The starting design was an antibody Fv modelled against Chaoptin from an unclassified Rotaria, possibly a single domain of that protein. Its heavy chain lay mainly against short helices, and its light chain mainly against neighbouring loops.

Target: MNDPVTLSSDLPNLQVLNLANNKLQGNIFQPTLVYIRELYLRNNSLTSMDGIGKHKSLQRLDLDSNQISSIPLEIMKLSSTLKEITMNNNLLNHIPYQMTNMGSLESFSVGRNNFTSGEREYLIKLFSSSPVKLYFSN

Starting design: VH: QVQLKQSGPGLVQPSQSLSITCTVSGFTDTNPVLHWVRQSPGKGLEWLGLIYIGFVSNYSPAFISRLSISEDNSKSQVFFKMNSLQADDTAIYFCARPGVPLSPSQFAYWGQGTSVTVSS VL: DIVMTQSQKFMSTTVGDRVSITCKASQNVGNFLAWYQQKPGQSPKLLIYSASNRLTGVPDRFTGSGSGTDFTLTISNMQSEDLADYFCQQYQNRLDLTFGGGTKLEIK

A model of the two together, with the target as the first chain:
Amino acid sequence: MNDPVTLSSDLPNLQVLNLANNKLQGNIFQPTLVYIRELYLRNNSLTSMDGIGKHKSLQRLDLDSNQISSIPLEIMKLSSTLKEITMNNNLLNHIPYQMTNMGSLESFSVGRNNFTSGEREYLIKLFSSSPVKLYFSN
Amino acid sequence: QVQLKQSGPGLVQPSQSLSITCTVSGFTDTNPVLHWVRQSPGKGLEWLGLIYIGFVSNYSPAFISRLSISEDNSKSQVFFKMNSLQADDTAIYFCARPGVPLSPSQFAYWGQGTSVTVSS
Amino acid sequence: DIVMTQSQKFMSTTVGDRVSITCKASQNVGNFLAWYQQKPGQSPKLLIYSASNRLTGVPDRFTGSGSGTDFTLTISNMQSEDLADYFCQQYQNRLDLTFGGGTKLEIK
Repeated sequence: MNDPVTLSSDLPNLQVLNLANNKLQGNIFQPTLVYIRELYLRNNSLTSMDGIGKHKSLQRLDLDSNQISSIPLEIMKLSSTLKEITMNNNLLNHIPYQMTNMGSLESFSVGRNNFTSGEREYLIKLFSSSPVKLYFSN
Repeated sequence: QVQLKQSGPGLVQPSQSLSITCTVSGFTDTNPVLHWVRQSPGKGLEWLGLIYIGFVSNYSPAFISRLSISEDNSKSQVFFKMNSLQADDTAIYFCARPGVPLSPSQFAYWGQGTSVTVSS
Repeated sequence: DIVMTQSQKFMSTTVGDRVSITCKASQNVGNFLAWYQQKPGQSPKLLIYSASNRLTGVPDRFTGSGSGTDFTLTISNMQSEDLADYFCQQYQNRLDLTFGGGTKLEIK
């Protein structure tokens, strides 16, 4: 079922948007909501985060229980604002190492993804030298 | 291997702008982060800012009003520009970056430095 | 911002000595601290990251210790090529990296 919810440019003051537990598919990251600080997209069927870099006010992003297989490097455009991202129960098998240096990022949850045990061990070691707390539990 | 080569002027008049180019070579296939740091006798080492090449720059709060870091990724070059220089901006200016796969903000690679003097 | 303080600007030493250089952070920085060596006319060289981990190629006589706010770089069996300036740097705050004022090792 492809019934996407499109963010409207008519909502310039919206700062918190919760679209959890819907049937959203594909990619919903549109450049239209300048002031979104918290975006909750848990439990949908999203497959892409492309366009995420345009959401420069974003502080908290919940993408738990979707079908996303990669994190676009443009997420680094959120380096000074993004504080928390959760992507538990997705299809990730890699994390861009540059995320260890995102300036505002405090926590990053990636439990129940497609990491091999070797890749998981590598990521634990990589993030252990960074203030970013990487969580595989959830 | 990663090499950082710097170019730019050594003498600047007060209130003028400083421009330094850092040419980066030896990358793997990832976009690097590049930092700028200066060193002066009075203030020691000061972090100025960074660029995620191809994406975004972040600046130290102390310098944000007069600092611009940009790039031309096709030439593997990062450009540092600082406006409104004063005598206490006299320093050696470095570009620097972390090692791969080490990703914390520690500087495993440094340019040779650009010595900048601002006449008082 | 997080102020990094190296209270001794100069330390006199001789070859073969054990030298300890201290660094204090104004706030808890965990173990997100690096140590650099800088010789005259050269760029800084990274020695230690995460407070205690030696970068590959750094001699075993360099040891980093401490966490939180109090950190020490120890040079055992000091060599002539170790005469340099030494700086600490915190990276807990990735939006405002700060350095210590440095400690210069000199011959007695």

Residues are numbered sequentially along each chain. Every structure and binding outcome here was computed, and none was measured.

Heavy CDR-H2 rested on the target's Leu73, Glu74, Met76 and Lys77, while CDR-H3 reached its Asn101 and Ser129. Light Phe32 covered target residues 129 to 131, and light Arg94 hydrogen-bonded to the backbone of the target's Met102–Leu105 loop. Each variant was built on and compared with the best design so far, called the reference.

The first variant had phenylalanine in place of heavy Tyr52, which had touched the target's Met76 and hydrogen-bonded to its Asn101 backbone. The mutation was predicted to be strongly affinity-enhancing and entered the reference. Phe52 nestled among the target's Met76, Ser79, Gln98, Asn101 and Met102. Shedding the hydroxyl probably let the ring settle better between the methionines.

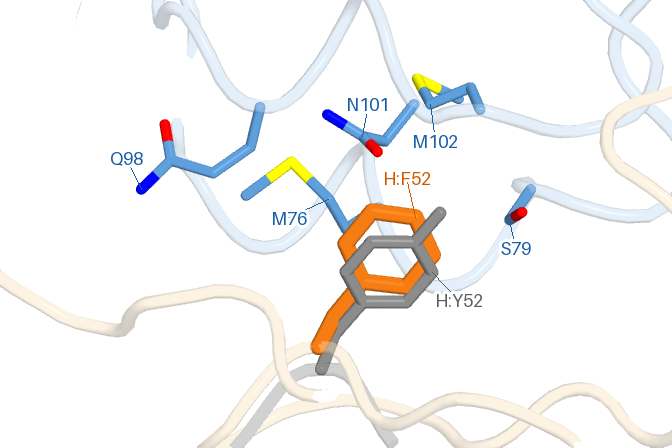
Heavy Tyr52 to phenylalanine beside target Met76, Gln98, Asn101 and Met102, with the old side chain gray, the new one orange and target residues blue. Only one of the repeated predictions is pictured each time, with dashes for its possible hydrogen bonds; the discussion ignores those that don't recur across predictions.

Next came isoleucine in place of heavy Thr30, proline in place of heavy Val33 and arginine in place of light framework Tyr49. The old residues had, respectively, made a backbone hydrogen bond to the target's Gln98, leaned on its Gln98 and Asn101, and touched its Ser129. The variant was expected to lose affinity. Ile30 met the target's Tyr97, but Pro33 and Arg49 hardly reached the target, and heavy Asp29 and Asn31 lost contacts. A loosened CDR-H1 may have been responsible.

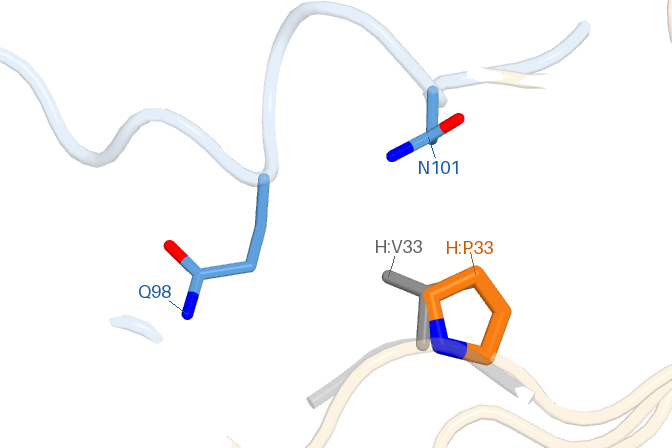
Heavy Val33 to proline, beside target Gln98 and Asn101.

Another variant put aspartate in place of heavy Asn31, valine in place of light Arg94 and serine in place of light Leu95. Asn31 had contacted the target's Leu73 and Gln98, Arg94 had bonded to its Met102 and Leu105 backbone, and Leu95 had touched its Gly103. Together the mutations greatly weakened predicted binding. No reliable complex emerged. Losing the arginine's hydrogen bonds was a plausible cause, though this variant did not isolate it.

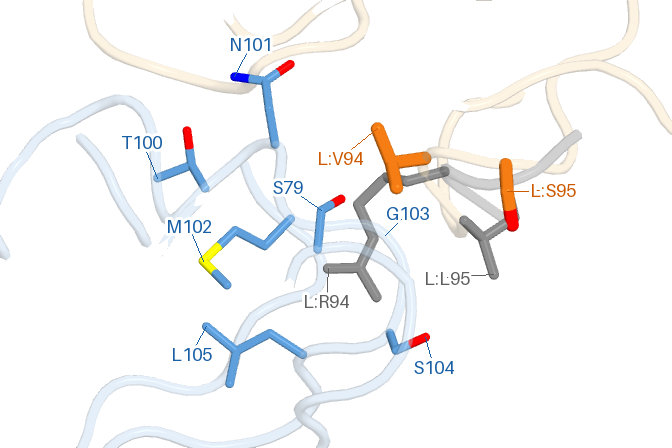
Light Arg94 to valine and Leu95 to serine, laid onto the earlier pose near target Asn101 to Leu105.

Threonine was then tried in place of heavy Ser105, a CDR-H3 residue that had hydrogen-bonded to the target's Asn101. In silico, affinity improved, and this became the reference. Thr105 packed against Asn101 instead, while heavy Pro104 lost touch with the target's Ser129 and Ser130. The added methyl group may have filled space usefully.

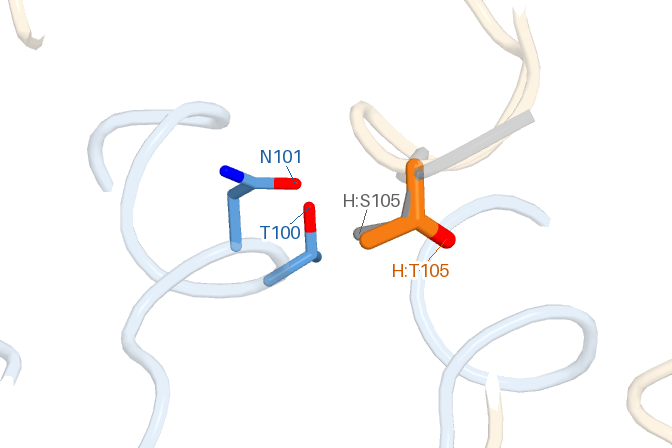
Heavy Ser105 to threonine, beside target Thr100 and Asn101.

Methionine went in place of heavy Val100, which had rested against the target's Tyr97 and Tyr122. This variant lost much of its computed affinity. Met100 found no stable contact, and heavy Asn58 and Pro104 each lost an interaction. A compact, branched side chain apparently suited the two aromatic rings better than a long, flexible one.

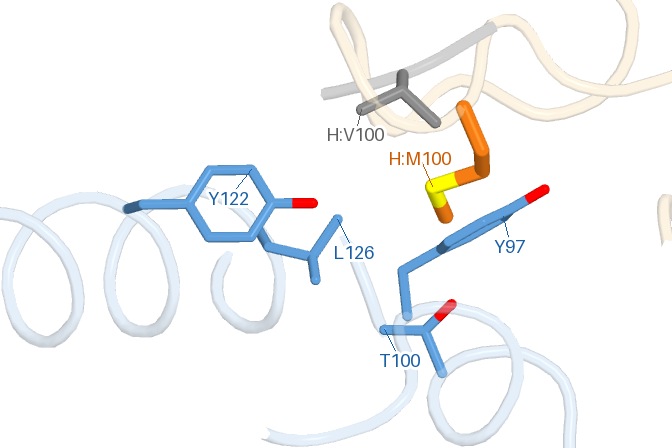
Heavy Val100 to methionine, near target Tyr97, Thr100, Tyr122 and Leu126.

Three heavy mutations followed: leucine in place of Asn58, threonine in place of Pro98 and histidine in place of Pro101. Asn58 had hydrogen-bonded to the target's Ser79, Pro98 had no lasting contact, and Pro101 had lain against the target's Tyr122. With these changes, the target was predicted to be bound far worse. The pose became uncertain. Leucine cannot keep that hydrogen bond, and removing two prolines may have slackened CDR-H3.

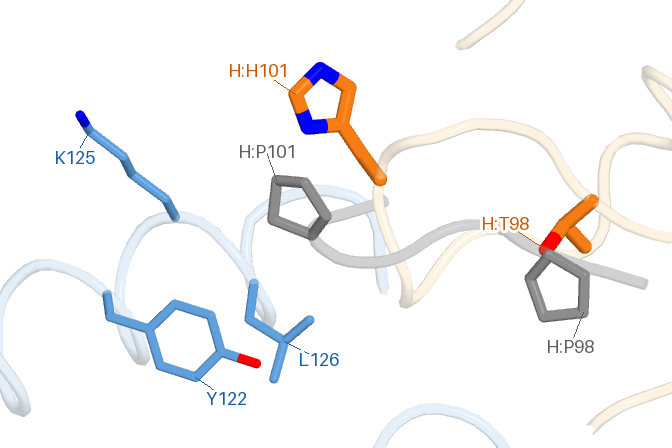
Heavy Pro101 to histidine and Pro98 to threonine, with target Tyr122, Lys125 and Leu126.

The next variant carried aspartate in place of heavy Pro32, glutamate in place of light Gln92 and tyrosine in place of light Leu95. Pro32 and Gln92 had grazed the target's Tyr97 and Pro131, respectively, and Leu95 had touched its Gly103. The set was predicted to be strongly affinity-reducing. Without a dependable pose, no contacts explained this, although new charges beside uncharged residues, or the bulky ring, could have contributed.

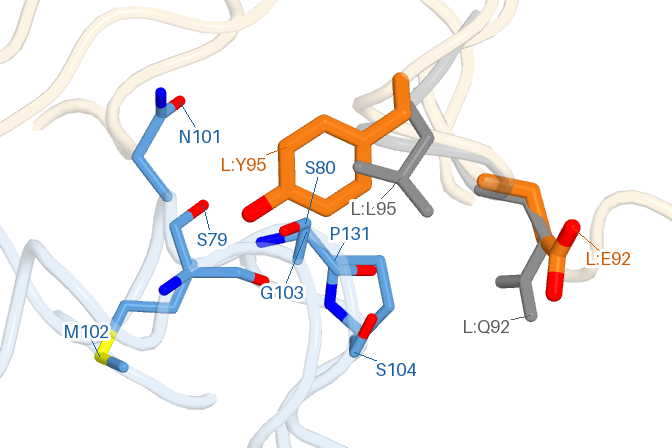
Light Leu95 to tyrosine and Gln92 to glutamate, laid onto the earlier pose near target Ser80, Gly103 and Pro131.

Isoleucine was tested in place of heavy Val33, which had sat against the target's Gln98 and Asn101. The variant was expected to lose affinity. Ile33 kept both neighbours and the light chain gained contacts, but heavy Thr30 lost its backbone bond to the target's Gln98. The larger side chain perhaps nudged CDR-H1, though the contacts gave no clear explanation.

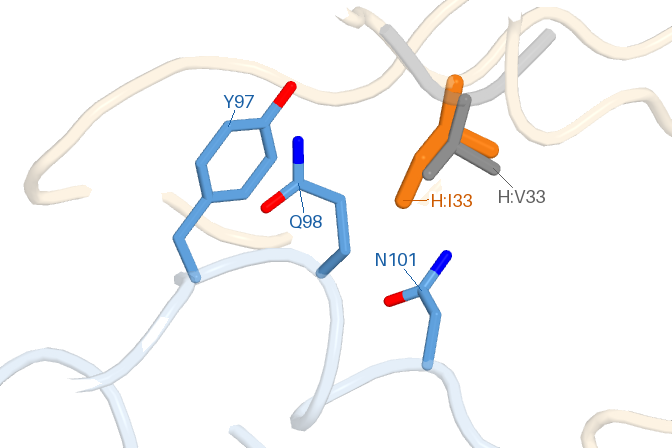
Heavy Val33 to isoleucine, beside target Tyr97, Gln98 and Asn101.

A further heavy variant had tyrosine in place of Thr30, leucine in place of Asn58 and glycine in place of Ser103. These had bonded to the target's Gln98, bonded to its Ser79 and brushed its Ser129, respectively. The combination sharply weakened modelled binding and left no trustworthy pose. Both variants containing Leu58 had now fared badly, suggesting that the bond to Ser79 mattered, but each carried other mutations.

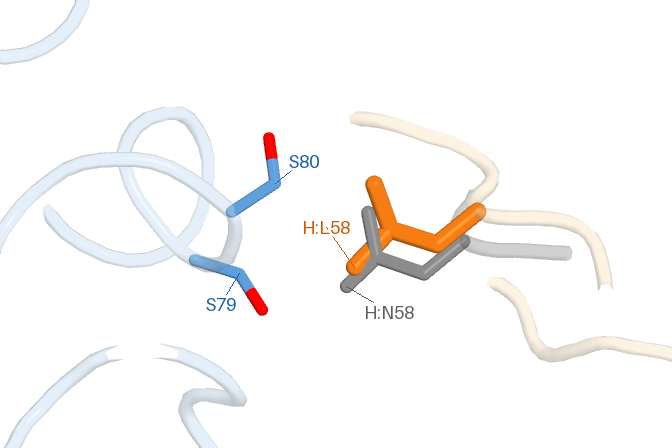
Heavy Asn58 to leucine, laid onto the earlier pose near target Ser79 and Ser80.

Valine was put in place of light Tyr91, a CDR-L3 residue that had only skimmed the target's Ser129 and Pro131. Computed affinity rose, and the mutation joined the reference. Val91 itself made little contact, but heavy Thr105 gained a hydrogen bond to the target's Ser129 backbone and light Gln92 closed onto its Pro131. Heavy Thr30 and light Tyr49 lost contacts. Removing the ring probably gave nearby residues room to fit.

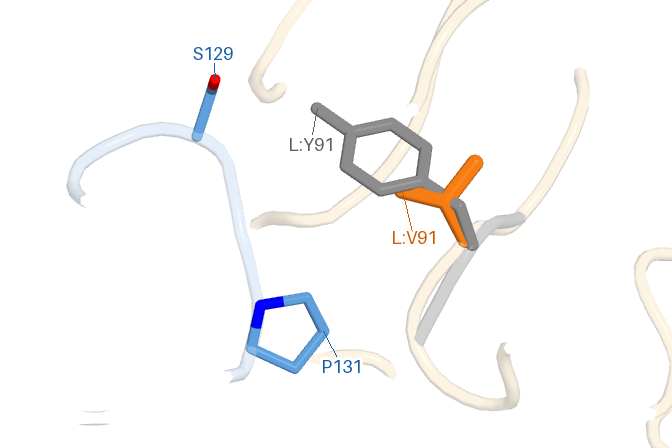
Light Tyr91 to valine, near target Ser129 and Pro131.

Tyrosine then went in place of light Phe32, which had covered the target's Ser129, Ser130 and Pro131. The variant kept about the same predicted affinity and was not adopted. Tyr32 touched the same residues, so the ring seemed to do the work and the hydroxyl to add little.

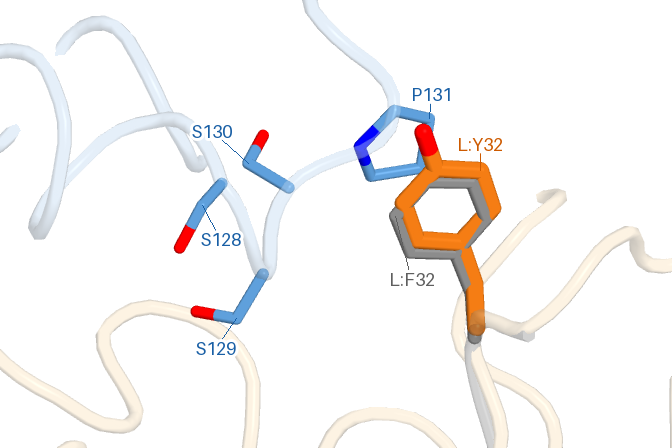
Light Phe32 to tyrosine, beside target Ser128 to Pro131.

Isoleucine was tried in place of light Arg94, which had bonded to the backbone of the target's Met102 and Leu105 and lain against its Gly103 and Pro131. Following this mutation, the target was expected to be bound much worse. This single change left no convincing pose. Arginine's long reach and its ability to donate hydrogen bonds to backbone carbonyls were the likely needs, and neither isoleucine nor the earlier valine offers them.

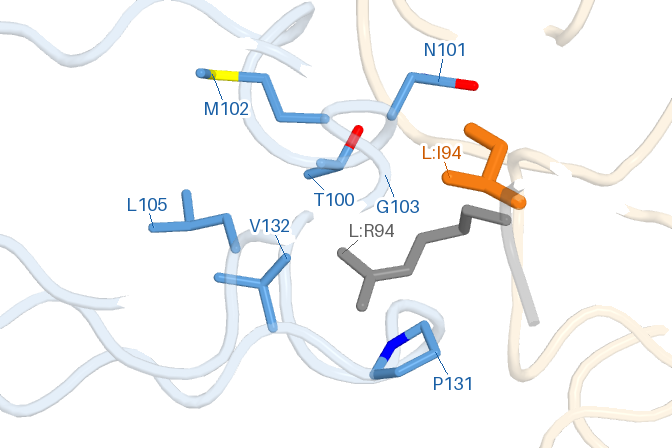
Light Arg94 to isoleucine, laid onto the earlier pose near target Met102, Gly103, Leu105 and Pro131.

Next were leucine in place of heavy Phe52, isoleucine in place of heavy Arg97 and phenylalanine in place of light Leu95. Phe52 had filled the site by the target's Met76 and Met102, Arg97 had grazed its Tyr97, and Leu95 had touched its Ser80 and Gly103. The trio was predicted to be strongly affinity-reducing. Leu52 retained only the target's Met76 and Gln98, and Ile97 made no steady contact, although Phe95 also reached the target's Ser104. An underfilled site at heavy 52 was one likely contributor.

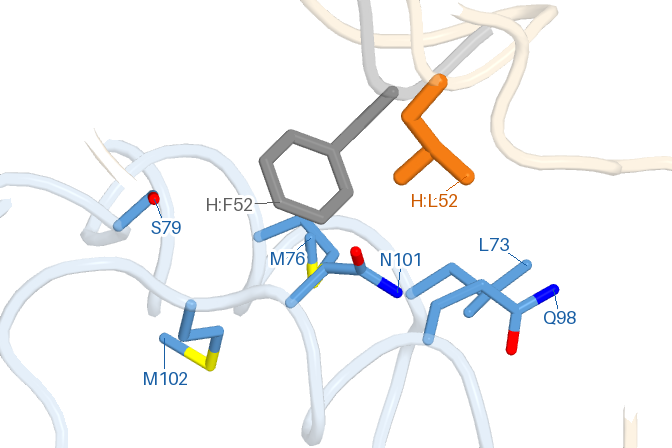
Heavy Phe52 to leucine, among target Met76, Ser79, Gln98, Asn101 and Met102.

Valine was tested in place of heavy Pro32, which had only brushed the target's Tyr97. The variant was expected to lose affinity. Val32 made equally faint contact, while heavy Phe52 and Phe55 lost the target's Met102 and Met76, respectively. Proline may have mattered by shaping CDR-H1 and so positioning the adjacent loop.

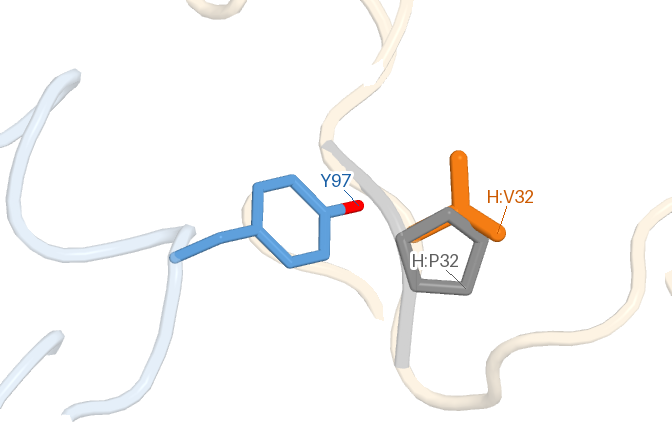
Heavy Pro32 to valine, near target Tyr97.

Another combination put valine in place of heavy Phe55, aspartate in place of heavy Leu102 and lysine in place of light Leu95. Phe55 had lain on the target's Leu73, Glu74, Met76 and Lys77. Leu102 had touched its Lys125 and made a backbone bond to its Ser129, and Leu95 had touched its Ser80 and Gly103. Together the mutations improved predicted binding and were kept. Val55 held the same neighbours, Asp102 added a salt bridge with the target's Lys125, and Lys95 hydrogen-bonded to the target's Ser104 and the backbone of its Ser80. Matching polar side chains to polar partners probably helped, but no mutation could be credited alone.

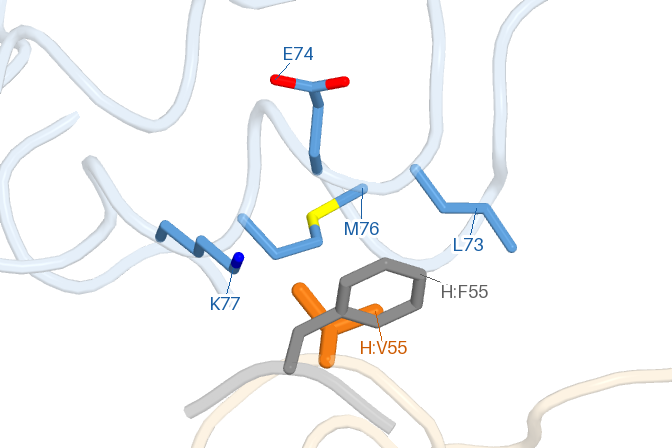
Heavy Phe55 to valine, beside target Leu73, Glu74, Met76 and Lys77.

That variant was the best overall, with a confidently modelled interface and far better predicted binding than the start. It carried heavy Phe52, Val55, Asp102 and Thr105 with light Val91 and Lys95.

Final design: VH: QVQLKQSGPGLVQPSQSLSITCTVSGFTDTNPVLHWVRQSPGKGLEWLGLIFIGVVSNYSPAFISRLSISEDNSKSQVFFKMNSLQADDTAIYFCARPGVPDSPTQFAYWGQGTSVTVSS VL: DIVMTQSQKFMSTTVGDRVSITCKASQNVGNFLAWYQQKPGQSPKLLIYSASNRLTGVPDRFTGSGSGTDFTLTISNMQSEDLADYFCQQVQNRKDLTFGGGTKLEIK

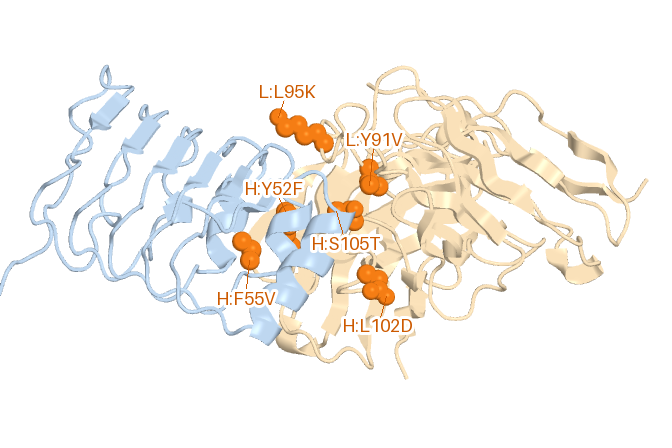
The whole final complex, with the target pale blue, the binder pale orange and side chains that differ from the start as orange spheres.

For this target, the predictions favored phenylalanine at heavy 52 between the target's Met76 and Met102, compact valines at heavy 33 and 100, and arginine at light 94 to grip the target's loop backbone. They also favored proline at heavy 32, threonine at heavy 105 and a small residue at light 91, while either phenylalanine or tyrosine served at light 32. With less certainty, they supported asparagine at heavy 58 facing the target's Ser79, an acid at heavy 102 facing its Lys125, and lysine at light 95 beside its Ser80 and Ser104. They argued against enlarging the two valines, replacing the arginine with a hydrophobic residue, and removing loop prolines merely because they made little contact.